Client: The target is a Zn(2)-C6 fungal-type domain-containing protein from Fusarium oxysporum.

Target sequence: MATYQGCWSCRVRRMTCDRRRPVCGICDTLHITCHTGSRRPPWLDGGAQQARVAATLKEEVRQAAAHRRQRAHILYPEERSSPNASHNDDD

Starting antibody Fv, numbered sequentially along each chain: VH: QVKLVESGGGVVQPGRSLRLSCEASGFTFSDYFMHWVRQAPGKGLEWVAVIFSSGSIKYYADSVKGRFTISRDNSKNTVFMQMDSLRAEDTAVYYCHRTLILQNYLYSYWGQGTLVTVSS VL: DIQMTQSPSTLSASVGDRVTITCRASQFIENNLAWYQQKPGKAPKLLIYKASNLQSGVPSRFSGSGSETHFTLTISSLQPDDVATYYCQEYLPATLTFGQGTKVEIK

Structure prediction before any mutation:
């Protein structure tokens, strides 16, 4: 059984996780995917899948920062319920 | 307004090549990864490829690996797909697709699509 | 590679019926699953993300549940406007994989 208790996003990013659920504080602050679960994910393989997840998390950090700059918004943790400017309501 | 406009589709014979383009506007293109997704007539959606913001990291569906090449020119806000060794099963509408993943949101933008027909 | 299997392929129901569509992933994808609605001639429309989060502007009769490998989309009371094809889609790794789609019709 794995002894790791943080989220898998922090593990692959080599960050100390604060273990907050359902989203850890690190992932919440960065607005990135918090990979959680009691089961070790199959993508944590030390190989190609893990590399893709790690690279995707880096891109998510970049995209979240760009989205905030473009919308000139300061996001608080509870604001996720009101994403009125940026969702895919085209036209 | 986020806008994605695909071009470069057409009718070609099997074994030939096409190059698709997608011009983007309304967002800081250089900060986003971009996807191609296709849909054969009367069939479901199939993811084809992704390119990361710098252009150095790319992934492909197995069905196109080795034949298709995704690329981007951030100075022109354009993503491309070079399609070589085309087969009849590549016949589809090809969509340029931007996905923004925020922790509690997924934003999904699609172009209008460009039709590629591969037939004898 | 992740495979997404949707069931059923076609579903026929009456207005007001509860409709359930299932999606199974070939490996654990946590809750990184989206549901899309697509009407003929249109680009897909996002309904649900993170398995259960309703996208803004989507009617509350739509709901999603599940985690890890087994997911459901539920329409609590089918309406004529819900006639469409529905796709599940994983977004765990950098790649995306769609289910084959479920066409929903009214009897």

Consultant: All the structures and binding effects here come from computation, not from measurement.

Client: What happens with heavy I101S+Y109S plus light E30Y?

Consultant: Predicted binding is weaker. Heavy Ser101 adds a hydrogen bond to target Glu60, which the isoleucine only rested against, and heavy position 109 has no lasting contact either way. Light Tyr30 gives up the glutamate's hydrogen bonds to target His35 and Trp43, reaching Pro41 and the Arg39 backbone instead. The binder also shifts, so no single mutation can be blamed. The starting design remains the current lead.

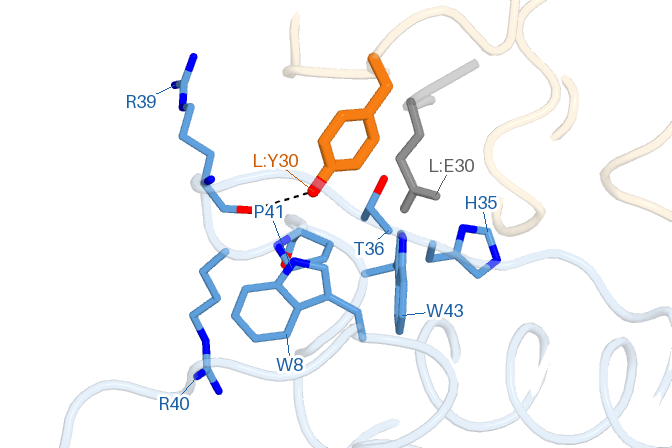
Light E30Y is shown near target His35, Arg39, Pro41 and Trp43, with the old side chain gray, the new one orange and target residues blue. Dashes in these pictures mark polar contacts in a single prediction; the discussion ignores those that don't recur across predictions.

Client: And heavy D31M+F52W with light A94R?

Consultant: Predicted binding is far weaker, and the complex cannot be modelled reliably. In the current lead, heavy Asp31 forms salt bridges with target Arg62 and Arg69, heavy Phe52 lies against helix residues Ala55, Thr56 and Glu59, and the light Ala94 backbone hydrogen-bonds to Thr56. Removing a charge while adding bulk beside the helix may be too disruptive.

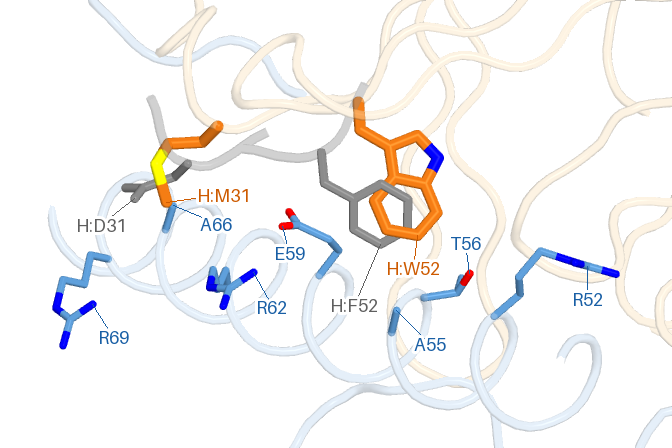
Heavy D31M+F52W is shown with target Ala55, Thr56, Glu59, Arg62 and Arg69.

Client: How does heavy S30R+S53I with light N32D fare?

Consultant: It weakens predicted binding. Heavy Ser53 hydrogen-bonds to target Glu59 and Arg62; isoleucine keeps the backbone bond to Glu59 but has no hydroxyl for the rest. Heavy Arg30 loses the serine's faint contact with Arg62, light Asp32 only grazes target His35, and the binder moves. The missing hydroxyl is a plausible cause, though this design does not isolate it.

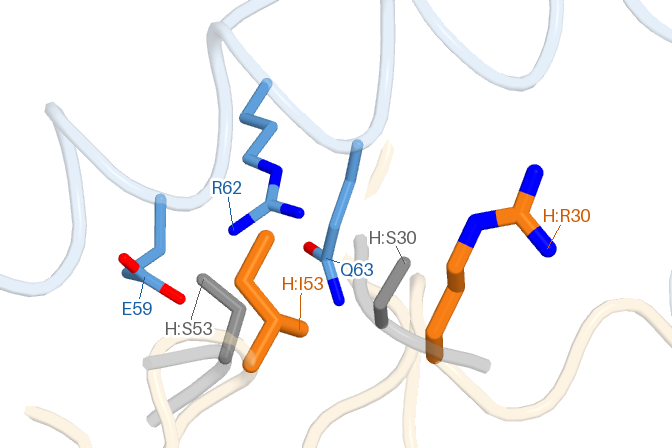
Heavy S30R+S53I is shown with target Glu59, Arg62 and Gln63.

Client: What about heavy S53W+S108N and light E30Q?

Consultant: Predicted binding becomes much weaker, with no trustworthy placement of the binder. Tryptophan may be too large for the spot where heavy Ser53 meets target Glu59 and Arg62. However, light position 30 also loses its charge beside target His35 and Trp43, and heavy Ser108, which had no regular contact, changes too.

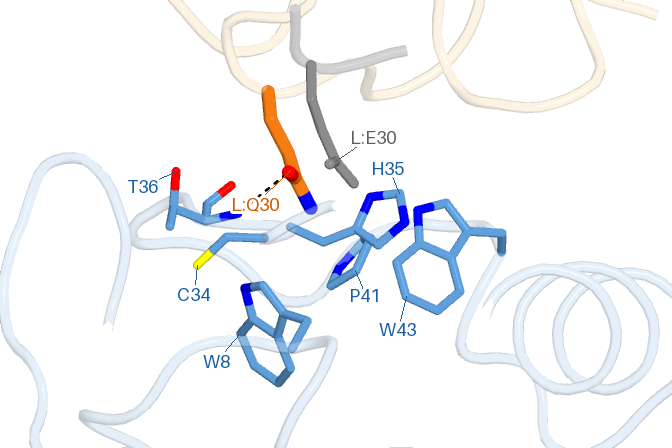
Light E30Q is shown with target His35, Thr36, Pro41 and Trp43.

Client: What does heavy I101L do alone?

Consultant: Predicted binding is essentially unchanged. The isoleucine sits against target Glu60, whereas the leucine just brushes target His31 and Thr33. Salt bridges appear elsewhere, from light Asp1 to target Arg52 and light Glu68 to target Arg39, without a net gain. The current lead stays.

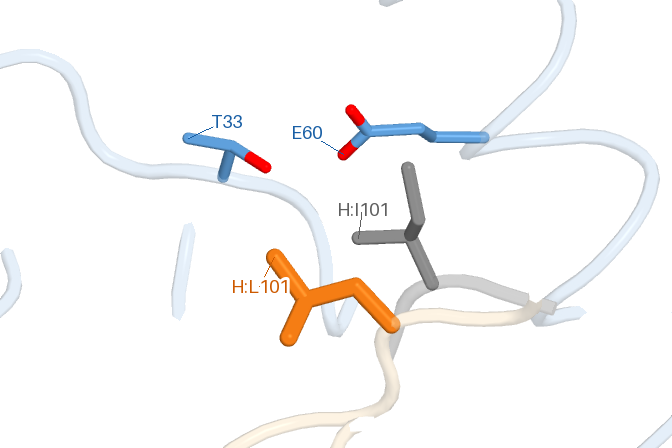
Heavy I101L is shown with target Thr33 and Glu60.

Client: And heavy Q103G+N104G with light T95D?

Consultant: Predicted binding is stronger, and this design becomes the current lead. Heavy Gly103, in CDR-H3, keeps the backbone-to-backbone hydrogen bond with target His31 while shedding the glutamine's side-chain contact. Heavy Gly104 skims target Ile32 and Thr33, which the asparagine did not steadily reach. Light Asp95 touches target Arg52 less than the threonine did, but places a negative charge near it. The binder shifts, and heavy Asp31 gains a hydrogen bond to target Gln70. A more flexible loop or the charge match could help; their shares cannot be separated.

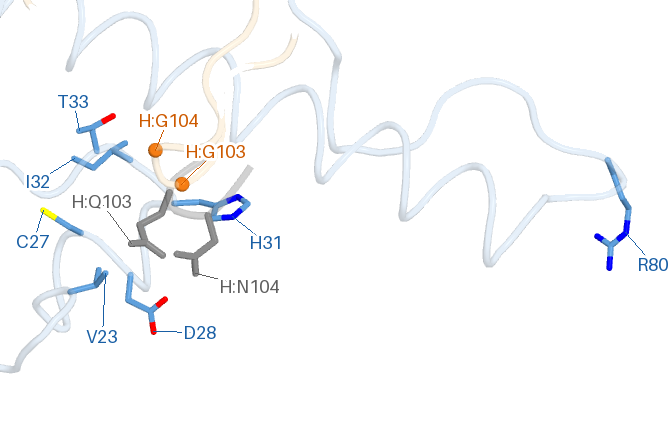
Heavy Q103G+N104G is shown with target His31, Ile32 and Thr33.

Client: On that background, how about heavy I57L+I101L and light E30S?

Consultant: Predicted binding holds about level, so nothing is carried forward. The heavy leucines behave like the isoleucines, with position 57 grazing target Ala55 and position 101 resting on Glu60. Light Ser30 loses the hydrogen bonds to target His35 and Trp43, and light Leu92 leaves Trp43. Either these contacts matter little, or gains such as a heavy Ser30 backbone bond to target Arg62 offset them.

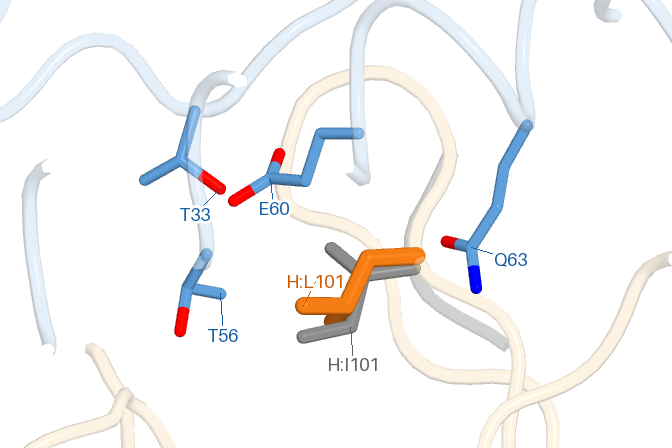
Heavy I101L is shown with target Thr33, Thr56, Glu60 and Gln63.

Client: What comes of light P93S?

Consultant: Stronger predicted binding, which makes it the current lead. The proline in CDR-L3 had no persistent contact, while the serine nestles against target Arg52 and Val53. Next door, the light Ala94 backbone regains its hydrogen bond to target Thr56, although light Phe28 loses touch with target Pro41. Proline restricts the backbone, so removing it probably lets this loop settle against the helix.

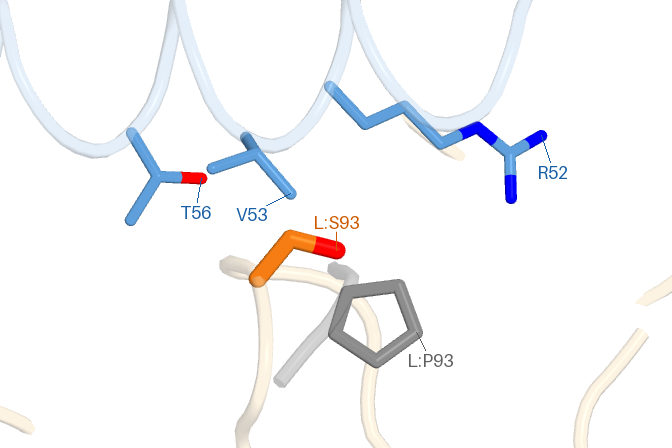
Light P93S is shown with target Arg52, Val53 and Thr56.

Client: And heavy F33Y?

Consultant: With tyrosine, predicted binding is weaker. Heavy Phe33, in CDR-H1, lies against target Glu59 and Gln63, and the tyrosine keeps only Glu59. The binder shifts and heavy Phe52 loses target Thr56, despite new CDR-H3 contacts with target Gln63, Tyr76 and Glu79. The site seems to accommodate an added hydroxyl poorly.

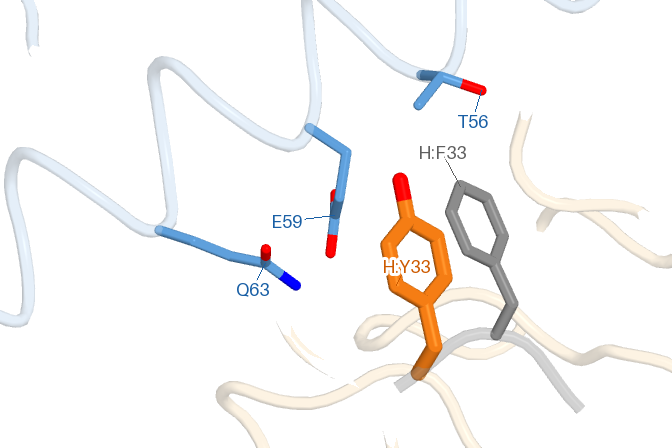
Heavy F33Y is shown with target Thr56, Glu59 and Gln63.

Client: What about heavy G103A?

Consultant: Predicted binding hardly moves, and glycine stays. Alanine keeps the backbone bond to target His31 and adds some contact with it, while heavy Ser53 loses its hydrogen bond to target Arg62. Glutamine, glycine and alanine all make the His31 bond, as expected when the main chain supplies it.

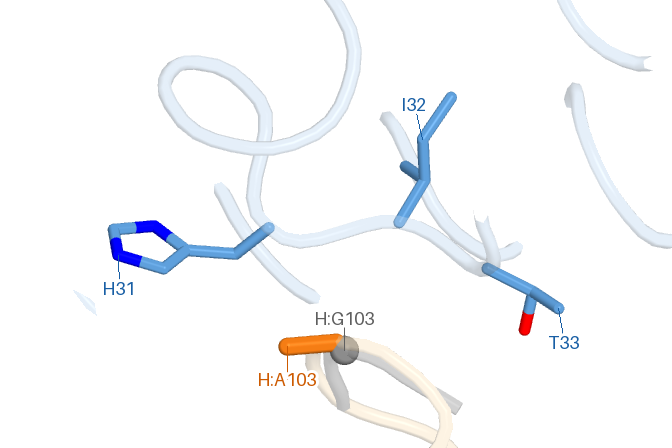
Heavy G103A is shown with target His31, Ile32 and Thr33.

Client: How does heavy S30R do by itself?

Consultant: It leaves predicted binding about the same. The heavy Ser30 backbone hydrogen-bonds to target Arg62, whereas the arginine finds no lasting partner, and heavy Ser53 also lets go of Arg62. This hints that the earlier design containing S30R suffered from its other mutations, though the background differs.

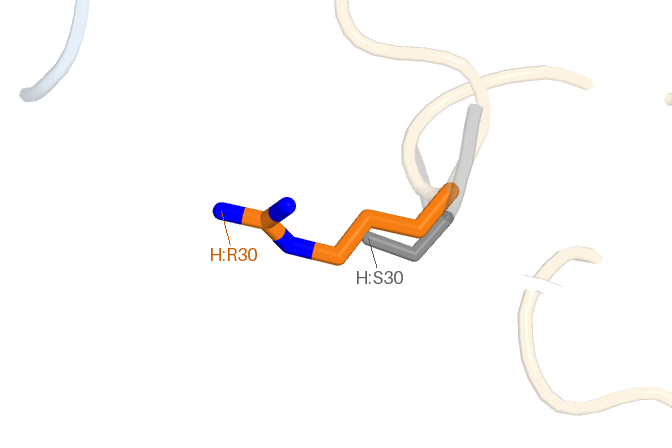
Heavy S30R is shown, with no target residue near enough to be drawn.

Client: And heavy R98N?

Consultant: Predicted binding is weaker. Neither side chain makes a sustained contact with the target, so the contacts do not explain it. Heavy Arg98 sits at the base of CDR-H3 and might support the loop's shape.

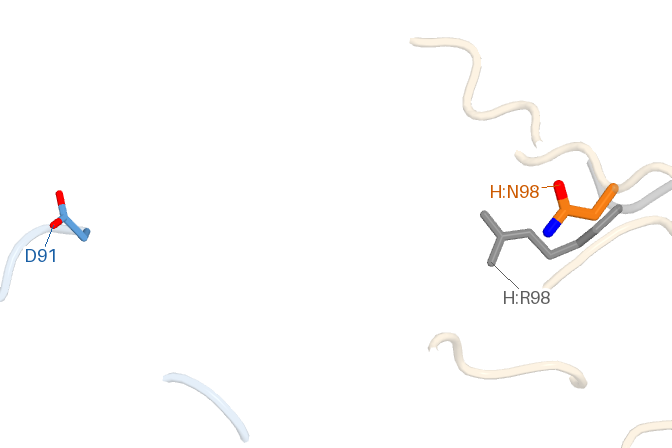
Heavy R98N is shown with target Asp91.

Client: What does heavy F33H give?

Consultant: Far weaker predicted binding. Histidine only skims target Glu59 and Gln63, where phenylalanine fits closely, and the binder shifts. Together with the tyrosine result, this suggests that the site favors a fully nonpolar ring, probably to lie against the carbon portions of those long polar side chains.

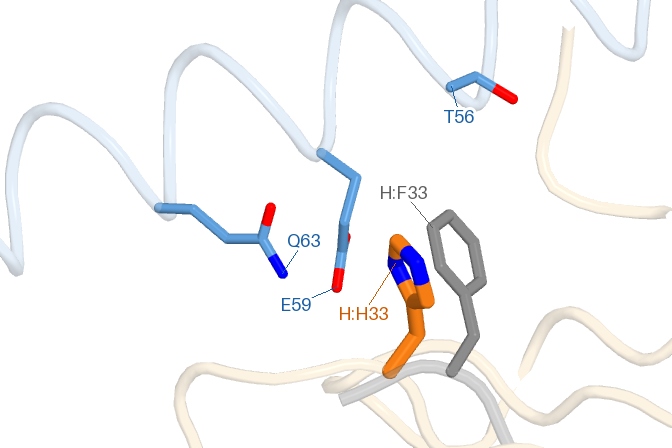
Heavy F33H is shown with target Thr56, Glu59 and Gln63.

Client: How about light E30L?

Consultant: There is no clear change in predicted binding. Leucine cannot make the glutamate's hydrogen bonds to target His35 and Trp43, and only brushes Cys34, His35 and Thr36. As the binder shifts, the heavy Ile101 backbone bonds to target Gln63 and light Leu92 meets target Val53, which may compensate. The current lead keeps glutamate.

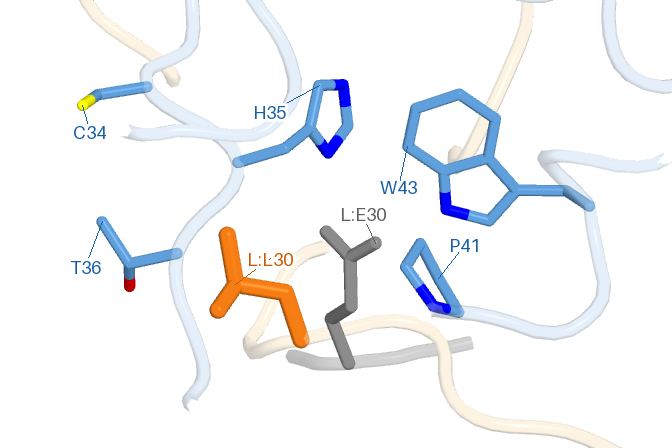
Light E30L is shown with target Cys34, His35, Thr36 and Trp43.

Client: And heavy F52P+L100M+L102I?

Consultant: That combination gives weaker predicted binding. Heavy Met100 still meets target Gln63, and heavy Ile102 adds Gln63 to the leucine's contacts with Ala64 and His67. Heavy Pro52, however, keeps only target Glu59, losing Ala55 and Thr56. The binder shifts, and neighboring heavy Ser53 loses its backbone bond to Glu59 and its bond to Arg62. The proline is the likeliest cause, but it is not tested alone.

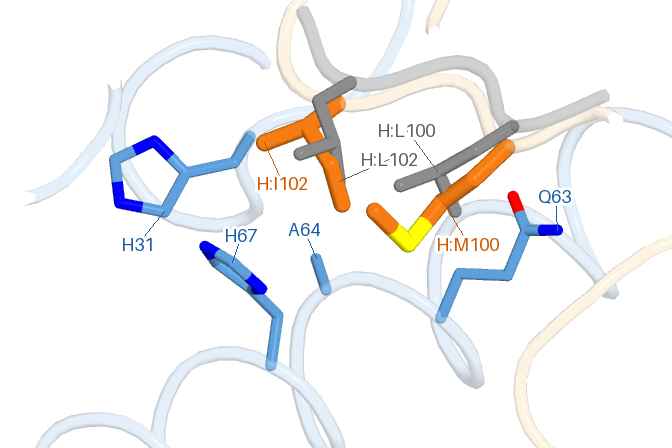
Heavy L100M+L102I is shown with target His31, Gln63, Ala64 and His67.

Client: What happens with light Q27Y?

Consultant: Predicted binding stays comparable, so glutamine is retained. It hydrogen-bonds to target Gln49, while tyrosine lies against Gln49, Pro42 and Trp43 and bonds to the backbone of the latter pair. Heavy Ser53 loses its bond to target Arg62. A richer set of local contacts does not guarantee a gain.

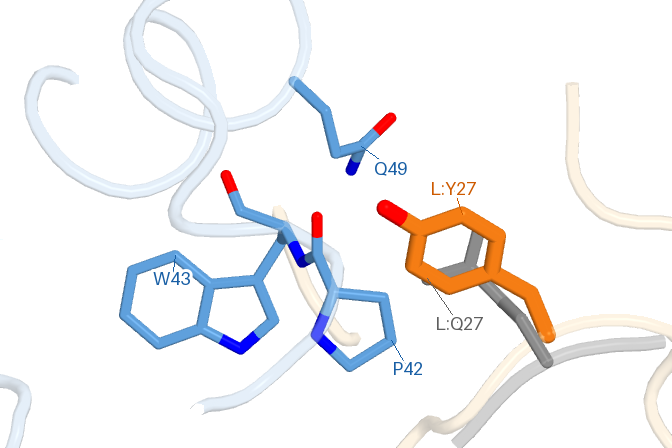
Light Q27Y is shown with target Pro42, Trp43 and Gln49.

Client: And light E30D?

Consultant: Predicted binding is much the same, and the current lead stands. Aspartate keeps the charge but appears too short for the hydrogen bonds to target His35 and Trp43, merely grazing Cys34, His35 and Thr36. Light Leu92 picks up target Val53. As with serine and leucine here, the glutamate's bonds look dispensable.

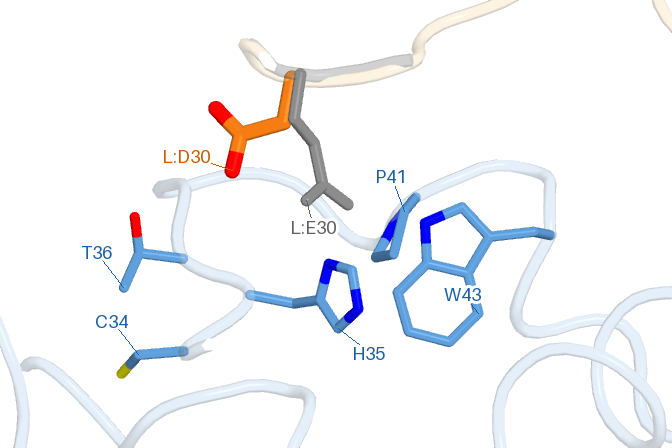
Light E30D is shown with target Cys34, His35, Thr36 and Trp43.

Client: What about light F28V?

Consultant: It makes no real difference to predicted binding and is not kept. Valine rests on target Pro42 as phenylalanine does, so a smaller nonpolar group seems sufficient. The bond from heavy Ser53 to target Arg62 again disappears without evident cost.

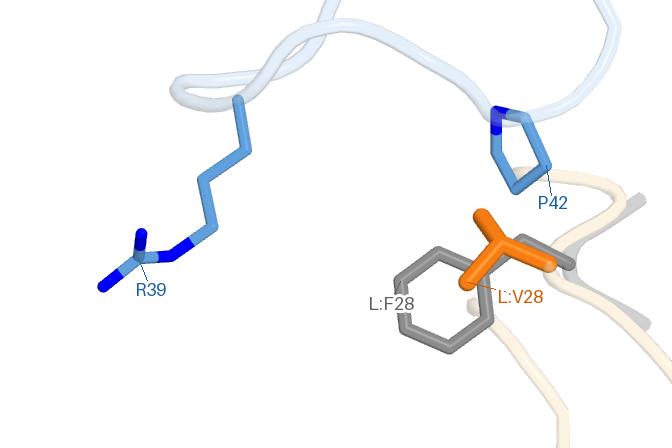
Light F28V is shown with target Arg39 and Pro42.

Client: Which design is best overall?

Consultant: The one carrying heavy Q103G+N104G and light P93S+T95D. Its predicted binding is far stronger than the starting design's, and its interface is modelled with confidence, including a salt bridge from light Asp95 to target Arg52.

Its sequence: VH: QVKLVESGGGVVQPGRSLRLSCEASGFTFSDYFMHWVRQAPGKGLEWVAVIFSSGSIKYYADSVKGRFTISRDNSKNTVFMQMDSLRAEDTAVYYCHRTLILGGYLYSYWGQGTLVTVSS VL: DIQMTQSPSTLSASVGDRVTITCRASQFIENNLAWYQQKPGKAPKLLIYKASNLQSGVPSRFSGSGSETHFTLTISSLQPDDVATYYCQEYLSADLTFGQGTKVEIK

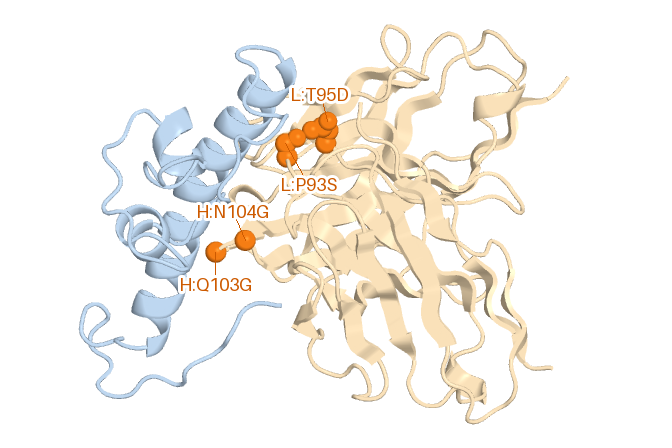
The whole final complex is shown with the target pale blue, the binder pale orange and the side chains that differ from the start as orange spheres.

Client: So what does this target want from a binder?

Consultant: The predictions favor a close fit along the target helix from Arg52 to His67. That means phenylalanine at heavy 33 against Glu59 and Gln63 and, on evidence from combined mutations only, phenylalanine at heavy 52 and a small hydroxyl-bearing residue at heavy 53. Aliphatic side chains at heavy 100 to 102 cover target Glu60, Gln63, Ala64 and His67.

They also favor serine over proline at light 93, beside target Arg52 and Val53. Aspartate at light 95 and glycines at heavy 103 and 104 are favored as a group, with alanine tolerated at 103, where the backbone meets target His31. Light 27, 28 and 30, near the target loop from His35 to Trp43, accept several substitutions without predicted gain or loss.

They argue against polar rings at heavy 33 and against swapping heavy Arg98 for asparagine. Less certainly, they also disfavor tryptophan or proline at heavy 52 and bulky residues at heavy 53.